The binder covered a patch of strands and neighbouring loops on small nuclear ribonucleoprotein Sm D2 from Parabasalia, a surface where aliphatic and aromatic side chains lay beside polar and basic ones.

Target sequence: MTEDPQPEDSMEPSEMTNLQTGPMAPIVKAVYDKEPLLIALRSNRKLYGYIKAVDRHWNMILEHVIEITPTPAKPGQPAAAPIQRRINRLFLRGDNVICIYPNPKPIENSA

Starting nanobody (VHH): EVQLVESGGGVVQPGGSLRLSCVASRITLGYSSMAWYRQTPGNQRDWLATIFPDIYRMYADSVKGRFTVSRDNAKNTVYLQMNSLRPEDTALYYCRDNDDKYWGQGTLVTVSS

The predicted pose of the binder on its target:
């Protein structure tokens, strides 16, 4: 009997556990809890959505994403709404990520 | 079809506060990006604020710190809390569903002494 093919590749349980104890812990928790995150990109865009998978290099598979592109304000012109695009699934290279807001809070309001 | 009904407008003195409501039918606002706009006669509608699904919010610079957008998913309602009102805030205020691009009739806010 010949040897079977190796098991399908998947994230090992120990790799996820190691990420849970480091600076990625809040992100890993959001993945397990299926909570949305706000991700700031180098391209002056933000992604709001759900991380399905993440590795130690911040490469990500995202689902149910809203891509948010700010509309720059110009002097003397009224503000324009940000441009939104819905993306069902997205692979994101980690080197494009500036920061991630797990459980993003709105700008604090003042009276 | 989708209907958006704004309410809560009225006459208020400068420095006062009002809370506007936007109630939707036939869509679930909790999964939609909703926005507030305002318009004066002869001008385009100006964007004020957007609330994304969940809690992320964005504001125009002219209203940051004075206006707050929020929502109550159980009531299918989006709110605009307006504080420190000024005469230049006098306008017809609209809510809008970003995906369907519907406009309601608006609610009038007048800020005068």

All structures described here, like every gain, loss or absence of change in binding, were computed estimates and not measurements. Residues are numbered sequentially along each chain, without an antibody numbering scheme. Each trial mutated the nanobody that was best at the time, called the incumbent.

Trial 1 made the mutation Y56N in CDR2, where the tyrosine rested against target L38 and I68. It was predicted to impair binding severely and was discarded. The variant could not be placed reliably on the target, probably because a short polar amide was a poor partner for two aliphatic side chains.

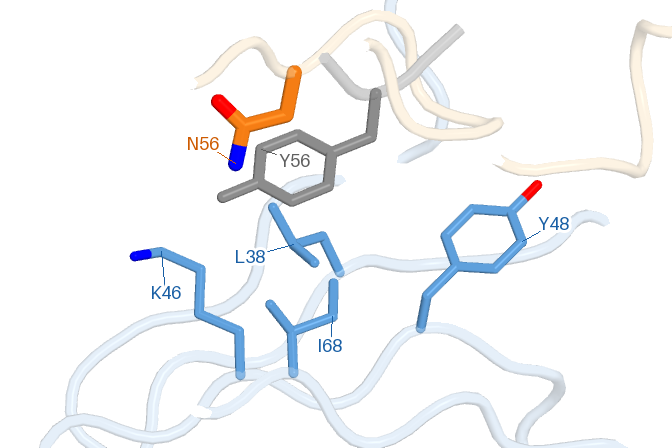
Y56N near target L38, K46, Y48 and I68, with the old side chain gray, the new one orange and target residues blue. Dashes in these pictures mark polar contacts in a single prediction; only those that persist from model to model count as bonds in the text.

Trial 2 tested F52Y, adding a hydroxyl to a CDR2 ring that lay against target I66, I68 and Q84. The variant was a better predicted binder and became the incumbent. Y52 kept only the I68 contact, while binder D99 gained a hydrogen bond to target Q84. The benefit may therefore have been indirect, arising from a small rearrangement around that glutamine.

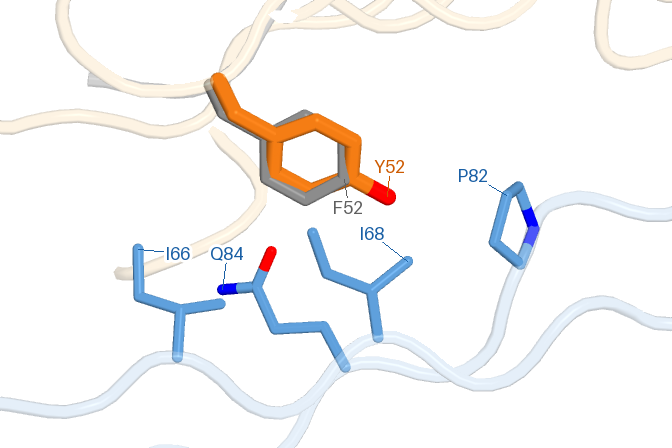
F52Y with target I66, I68, P82 and Q84.

Trial 3 introduced Y56L at a tyrosine that now touched target L38, K46, I68 and I107. Predicted binding was essentially unchanged, so the incumbent stayed. Leucine contacted target L38 and Y48, and its backbone hydrogen-bonded to Y48, as did that of binder I55. Set beside the asparagine result, this suggested that position 56 needed hydrophobic bulk but not necessarily a ring.

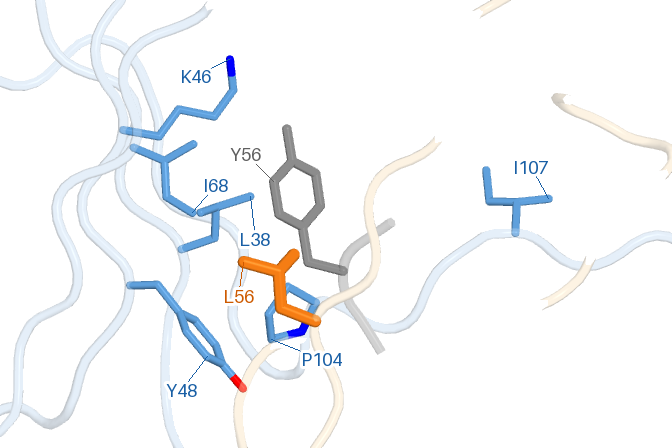
Y56L with target L38, K46, Y48, I68, P104 and I107.

In trial 4, I55G removed a CDR2 side chain that leaned on target P104 and K105. The result was a much poorer predicted binder and was dropped. No dependable binding pose emerged. Glycine may have both sacrificed nonpolar contact and left the loop too flexible.

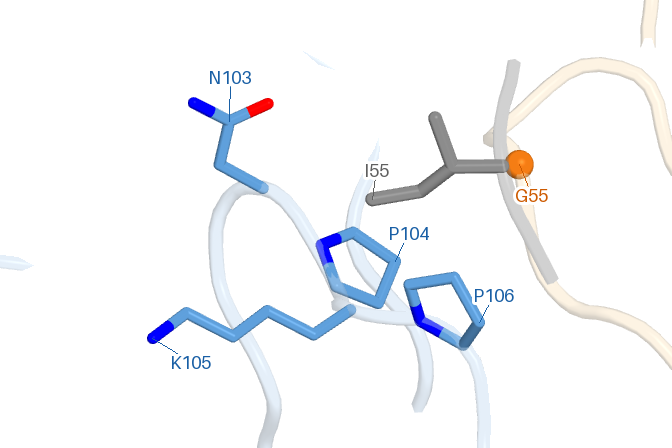
I55G, laid onto the earlier design's pose, with target N103, P104, K105 and P106.

Trial 5 made D54G next door, replacing an aspartate that hydrogen-bonded to target Y48. This mutation was predicted to improve binding and was carried forward. Glycine only grazed Y48, but binder Y52 and Y56 both settled against that ring, and binder I55 reached target N103. Removing a charge from beside an aromatic surface plausibly saved more in desolvation than the hydrogen bond had been worth.

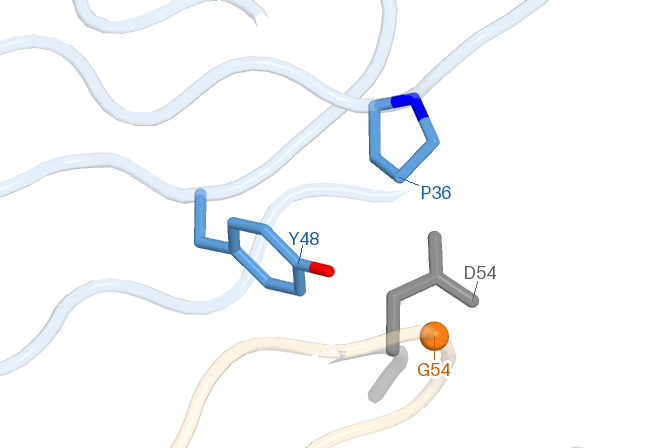
D54G with target P36 and Y48.

Trial 6 examined Y59M, at a CDR2 tyrosine in contact with target P106. It had no appreciable effect on predicted binding and was not kept. Methionine made no lasting contact with the target, so the tyrosine's contact had apparently contributed little.

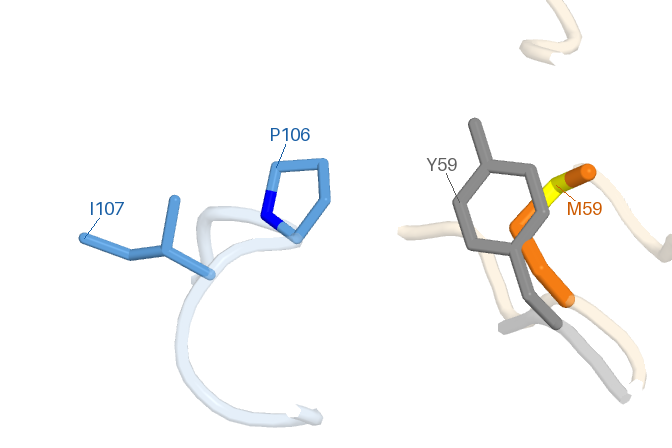
Y59M with target P106 and I107.

Trial 7 tried Y52H, exchanging the ring that sat against target Y48, I66 and I68. The histidine variant was a poorer predicted binder and was set aside. It touched the same residues, but the hydrogen bond to target Q84 passed from binder D99 to binder N98, and contacts with target P104 and P106 were lost. A smaller, more polar ring probably suited this hydrophobic patch less well.

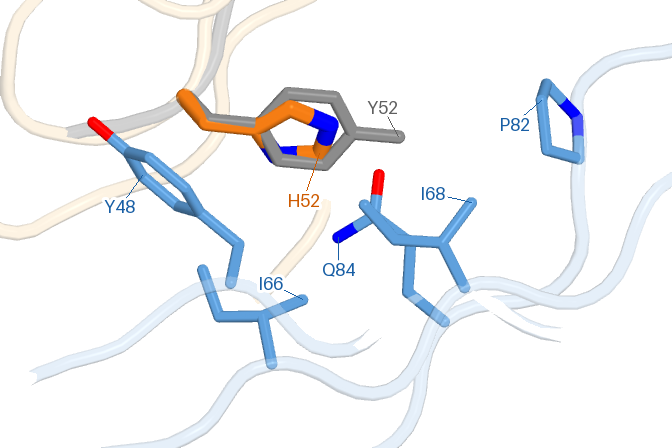
Y52H with target Y48, I66, I68, P82 and Q84.

Trial 8 moved to CDR1 with S33A, deleting a hydroxyl that hydrogen-bonded to target Q84. Binding was predicted to be impaired, and serine was retained. Alanine merely brushed target Q84 and R86, and binder N98 again replaced D99 as a partner for Q84. The serine hydroxyl thus seemed to help organise the polar network around the glutamine.

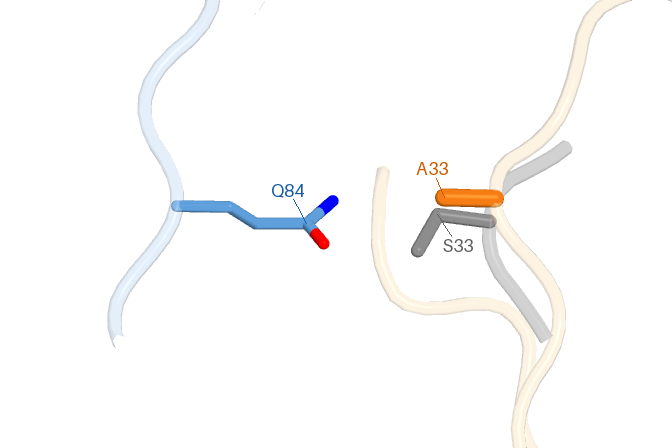
S33A with target Q84.

In trial 9, S32W placed a large indole where a CDR1 serine had scarcely touched target R86. This was predicted to impair binding and was rejected. Tryptophan made no closer contact with R86. Binder Y31 reached target Y50 and binder Y52 engaged target Q84, but D99 lost its hydrogen bond to Q84. The added bulk may have displaced its neighbours without supplying useful contact itself.

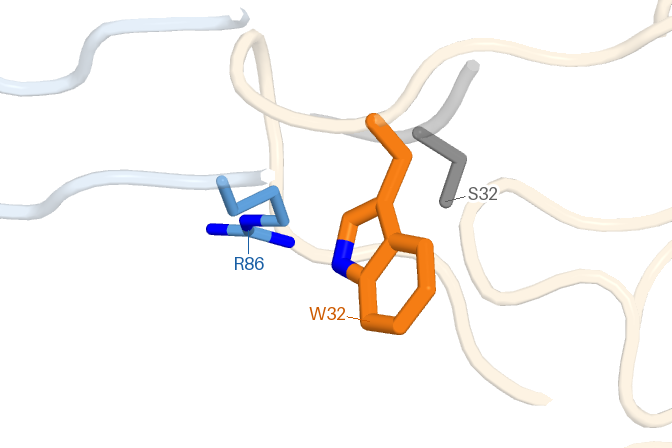
S32W with target R86.

Trial 10 reversed a CDR2 charge with R57E, at an arginine lying against target P106. The variant was neither a better nor a poorer predicted binder, and the incumbent stood. Glutamate had no persistent partner on the target. As with binder Y59, contact with P106 appeared dispensable.

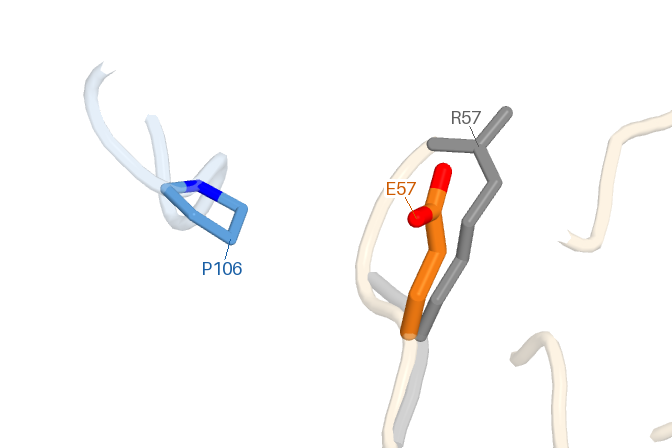
R57E with target P106.

Trial 11 tested M58L in CDR2, where methionine rested on target P82. Predicted binding stayed about level, and the mutation was not adopted. Leucine made only glancing contact with target I68 and P82, suggesting that a close fit here was not critical.

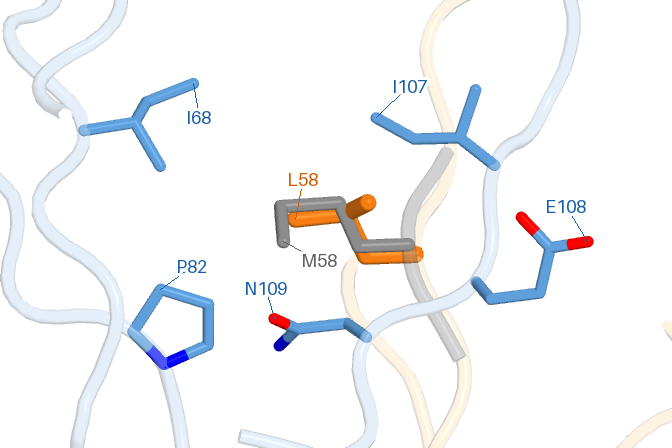
M58L with target I68, P82, I107, E108 and N109.

Trial 12 made S33D, putting a carboxylate in place of the serine that hydrogen-bonded to target Q84. It was predicted to impair binding greatly and was discarded. Aspartate kept that hydrogen bond and even formed a salt bridge with target R86. However, the binder lost the bond from the Y31 backbone to R86, the bond from D99 to Q84, and the contact of P53 with target I66. A second acid near binder D99 may have been costly to bury and disrupted the existing network, outweighing the new ion pair.

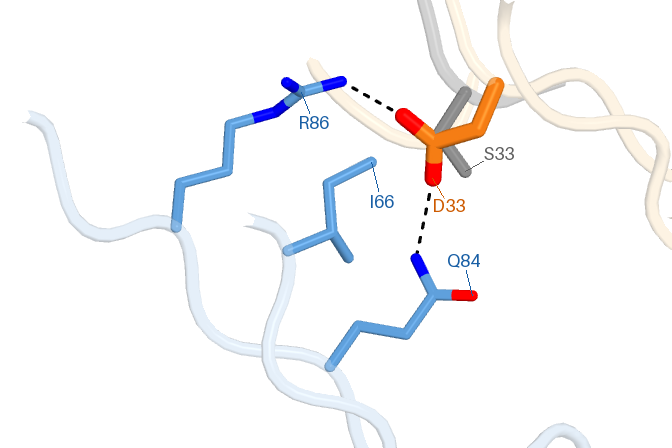
S33D with target I66, Q84 and R86.

Trial 13 combined G54P in CDR2 with N98E in CDR3. The glycine had only grazed target Y48, and the asparagine target Q84. The double mutant was a better predicted binder and became the incumbent. Proline lay against target P36 and Y48, whereas glutamate just skimmed target A81 and Q84. The backbone hydrogen bond to Y48 shifted from binder P53 to I55, and binder Y52 and Q44 gained contact with target Q84 and P78, respectively. Proline could have added nonpolar surface and stiffened the loop, but the credit could not be divided between the mutations.

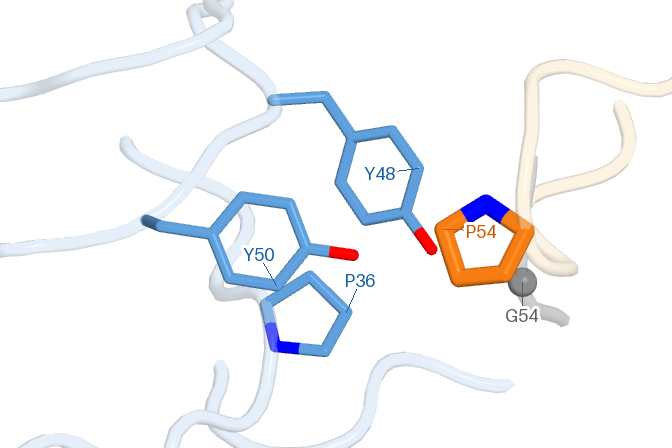
G54P with target P36, Y48 and Y50.

Trial 14 introduced S32N at the serine on the fringe of target R86. Predicted binding hardly moved, so serine stayed. Asparagine was just as marginal a contact. This position evidently tolerated a modest polar residue more readily than tryptophan.

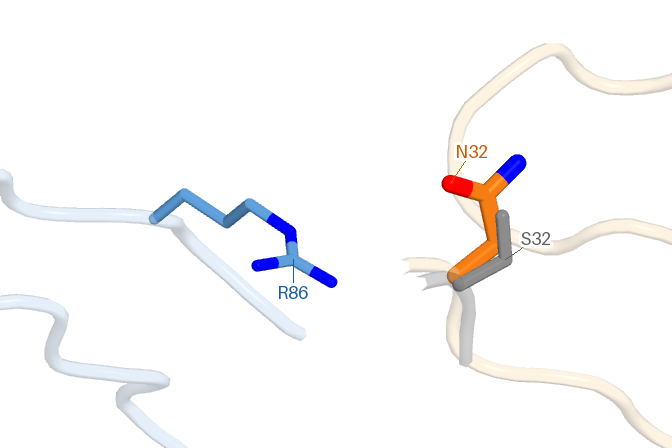
S32N with target R86.

In trial 15, Y31R replaced a CDR1 tyrosine whose backbone hydrogen-bonded to target R86. The mutation was predicted to be neutral and was not kept. Arginine preserved the bond, as might be expected of an interaction made through the main chain.

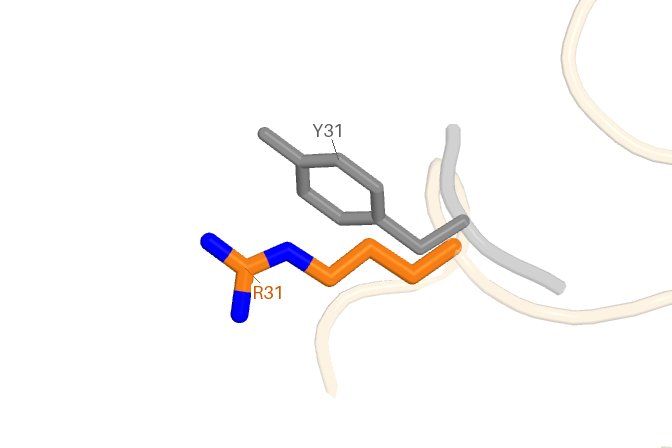
Y31R, with no target residue close enough to be drawn.

Trial 16 paired P54G with M58I. The proline had been lying against target P36 and Y48, and the methionine against target P82. Together they gave a poorer predicted binder, and the incumbent was retained. Isoleucine still contacted P82, but glycine lost P36 and barely reached Y48. Binder P53 regained its backbone hydrogen bond to Y48, while Y56 lost its own and Y52 drew away from target Q84. Loss of proline was a plausible cause, consistent with trial 13, although isoleucine could also have contributed.

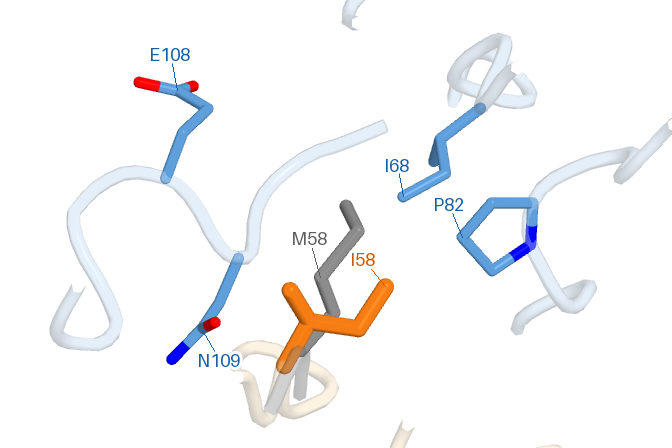
M58I with target I68, P82, E108 and N109.

Trial 17 made Y52F, removing the hydroxyl from a ring that touched target Y48, I66, I68 and Q84. Binding was predicted to be much the same, and tyrosine remained. Phenylalanine kept all those contacts and added target P82. The advantage of tyrosine in trial 2 therefore seemed to depend on its surroundings, which had since changed at binder positions 54 and 98.

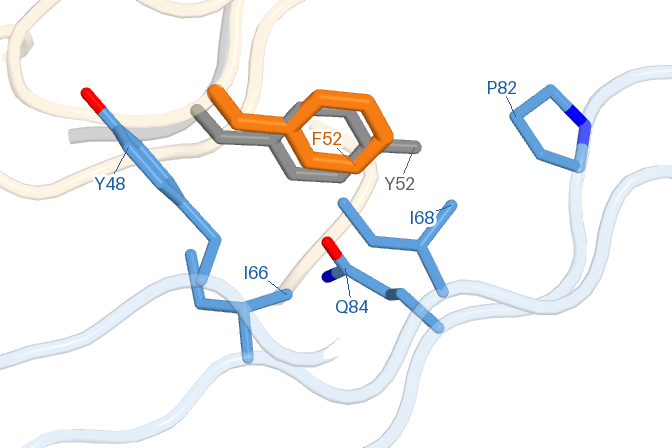
Y52F with target Y48, I66, I68, P82 and Q84.

The best design overall was the incumbent from trial 13, carrying F52Y, D54P and N98E relative to the start. It was a far better predicted binder than the starting nanobody, and its interface was modelled with confidence.

Final sequence: EVQLVESGGGVVQPGGSLRLSCVASRITLGYSSMAWYRQTPGNQRDWLATIYPPIYRMYADSVKGRFTVSRDNAKNTVYLQMNSLRPEDTALYYCRDEDDKYWGQGTLVTVSS

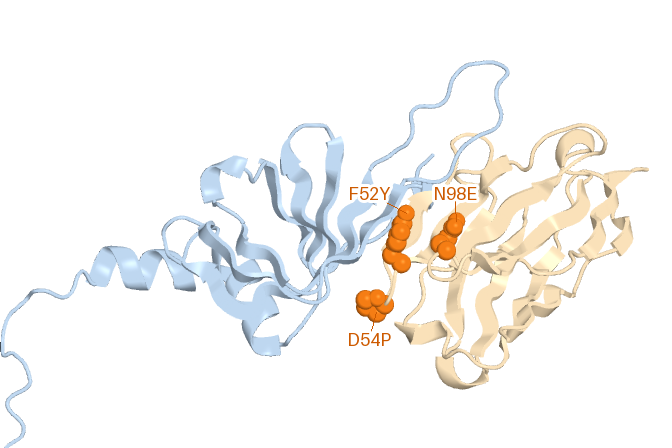
The final complex, with the target pale blue, the binder pale orange and side chains differing from the start as orange spheres.

Against this target, the predictions favoured a hydrophobic CDR2 spread over target P36, L38, Y48, I66 and I68. On the binder, that meant tyrosine or phenylalanine at 52, a large nonpolar side chain such as tyrosine or leucine at 56, and isoleucine over glycine at 55. At 54, glycine was preferred to aspartate, and proline did best, though only tested alongside E98. Target Q84 and R86 were best served by the small hydroxyl of binder S33, the carboxylate of D99 and the backbone of residue 31. D99 was never mutated, nor was framework W47, which lay along target A79 to P82, so their importance was inferred from contacts alone. Binder positions 31, 57, 58 and 59 tolerated the single substitutions tried but gained nothing from them. The predictions argued against smaller polar residues at 52 or 56, great bulk at 32, and either removing the hydroxyl or adding a negative charge at 33, even when that charge formed a salt bridge.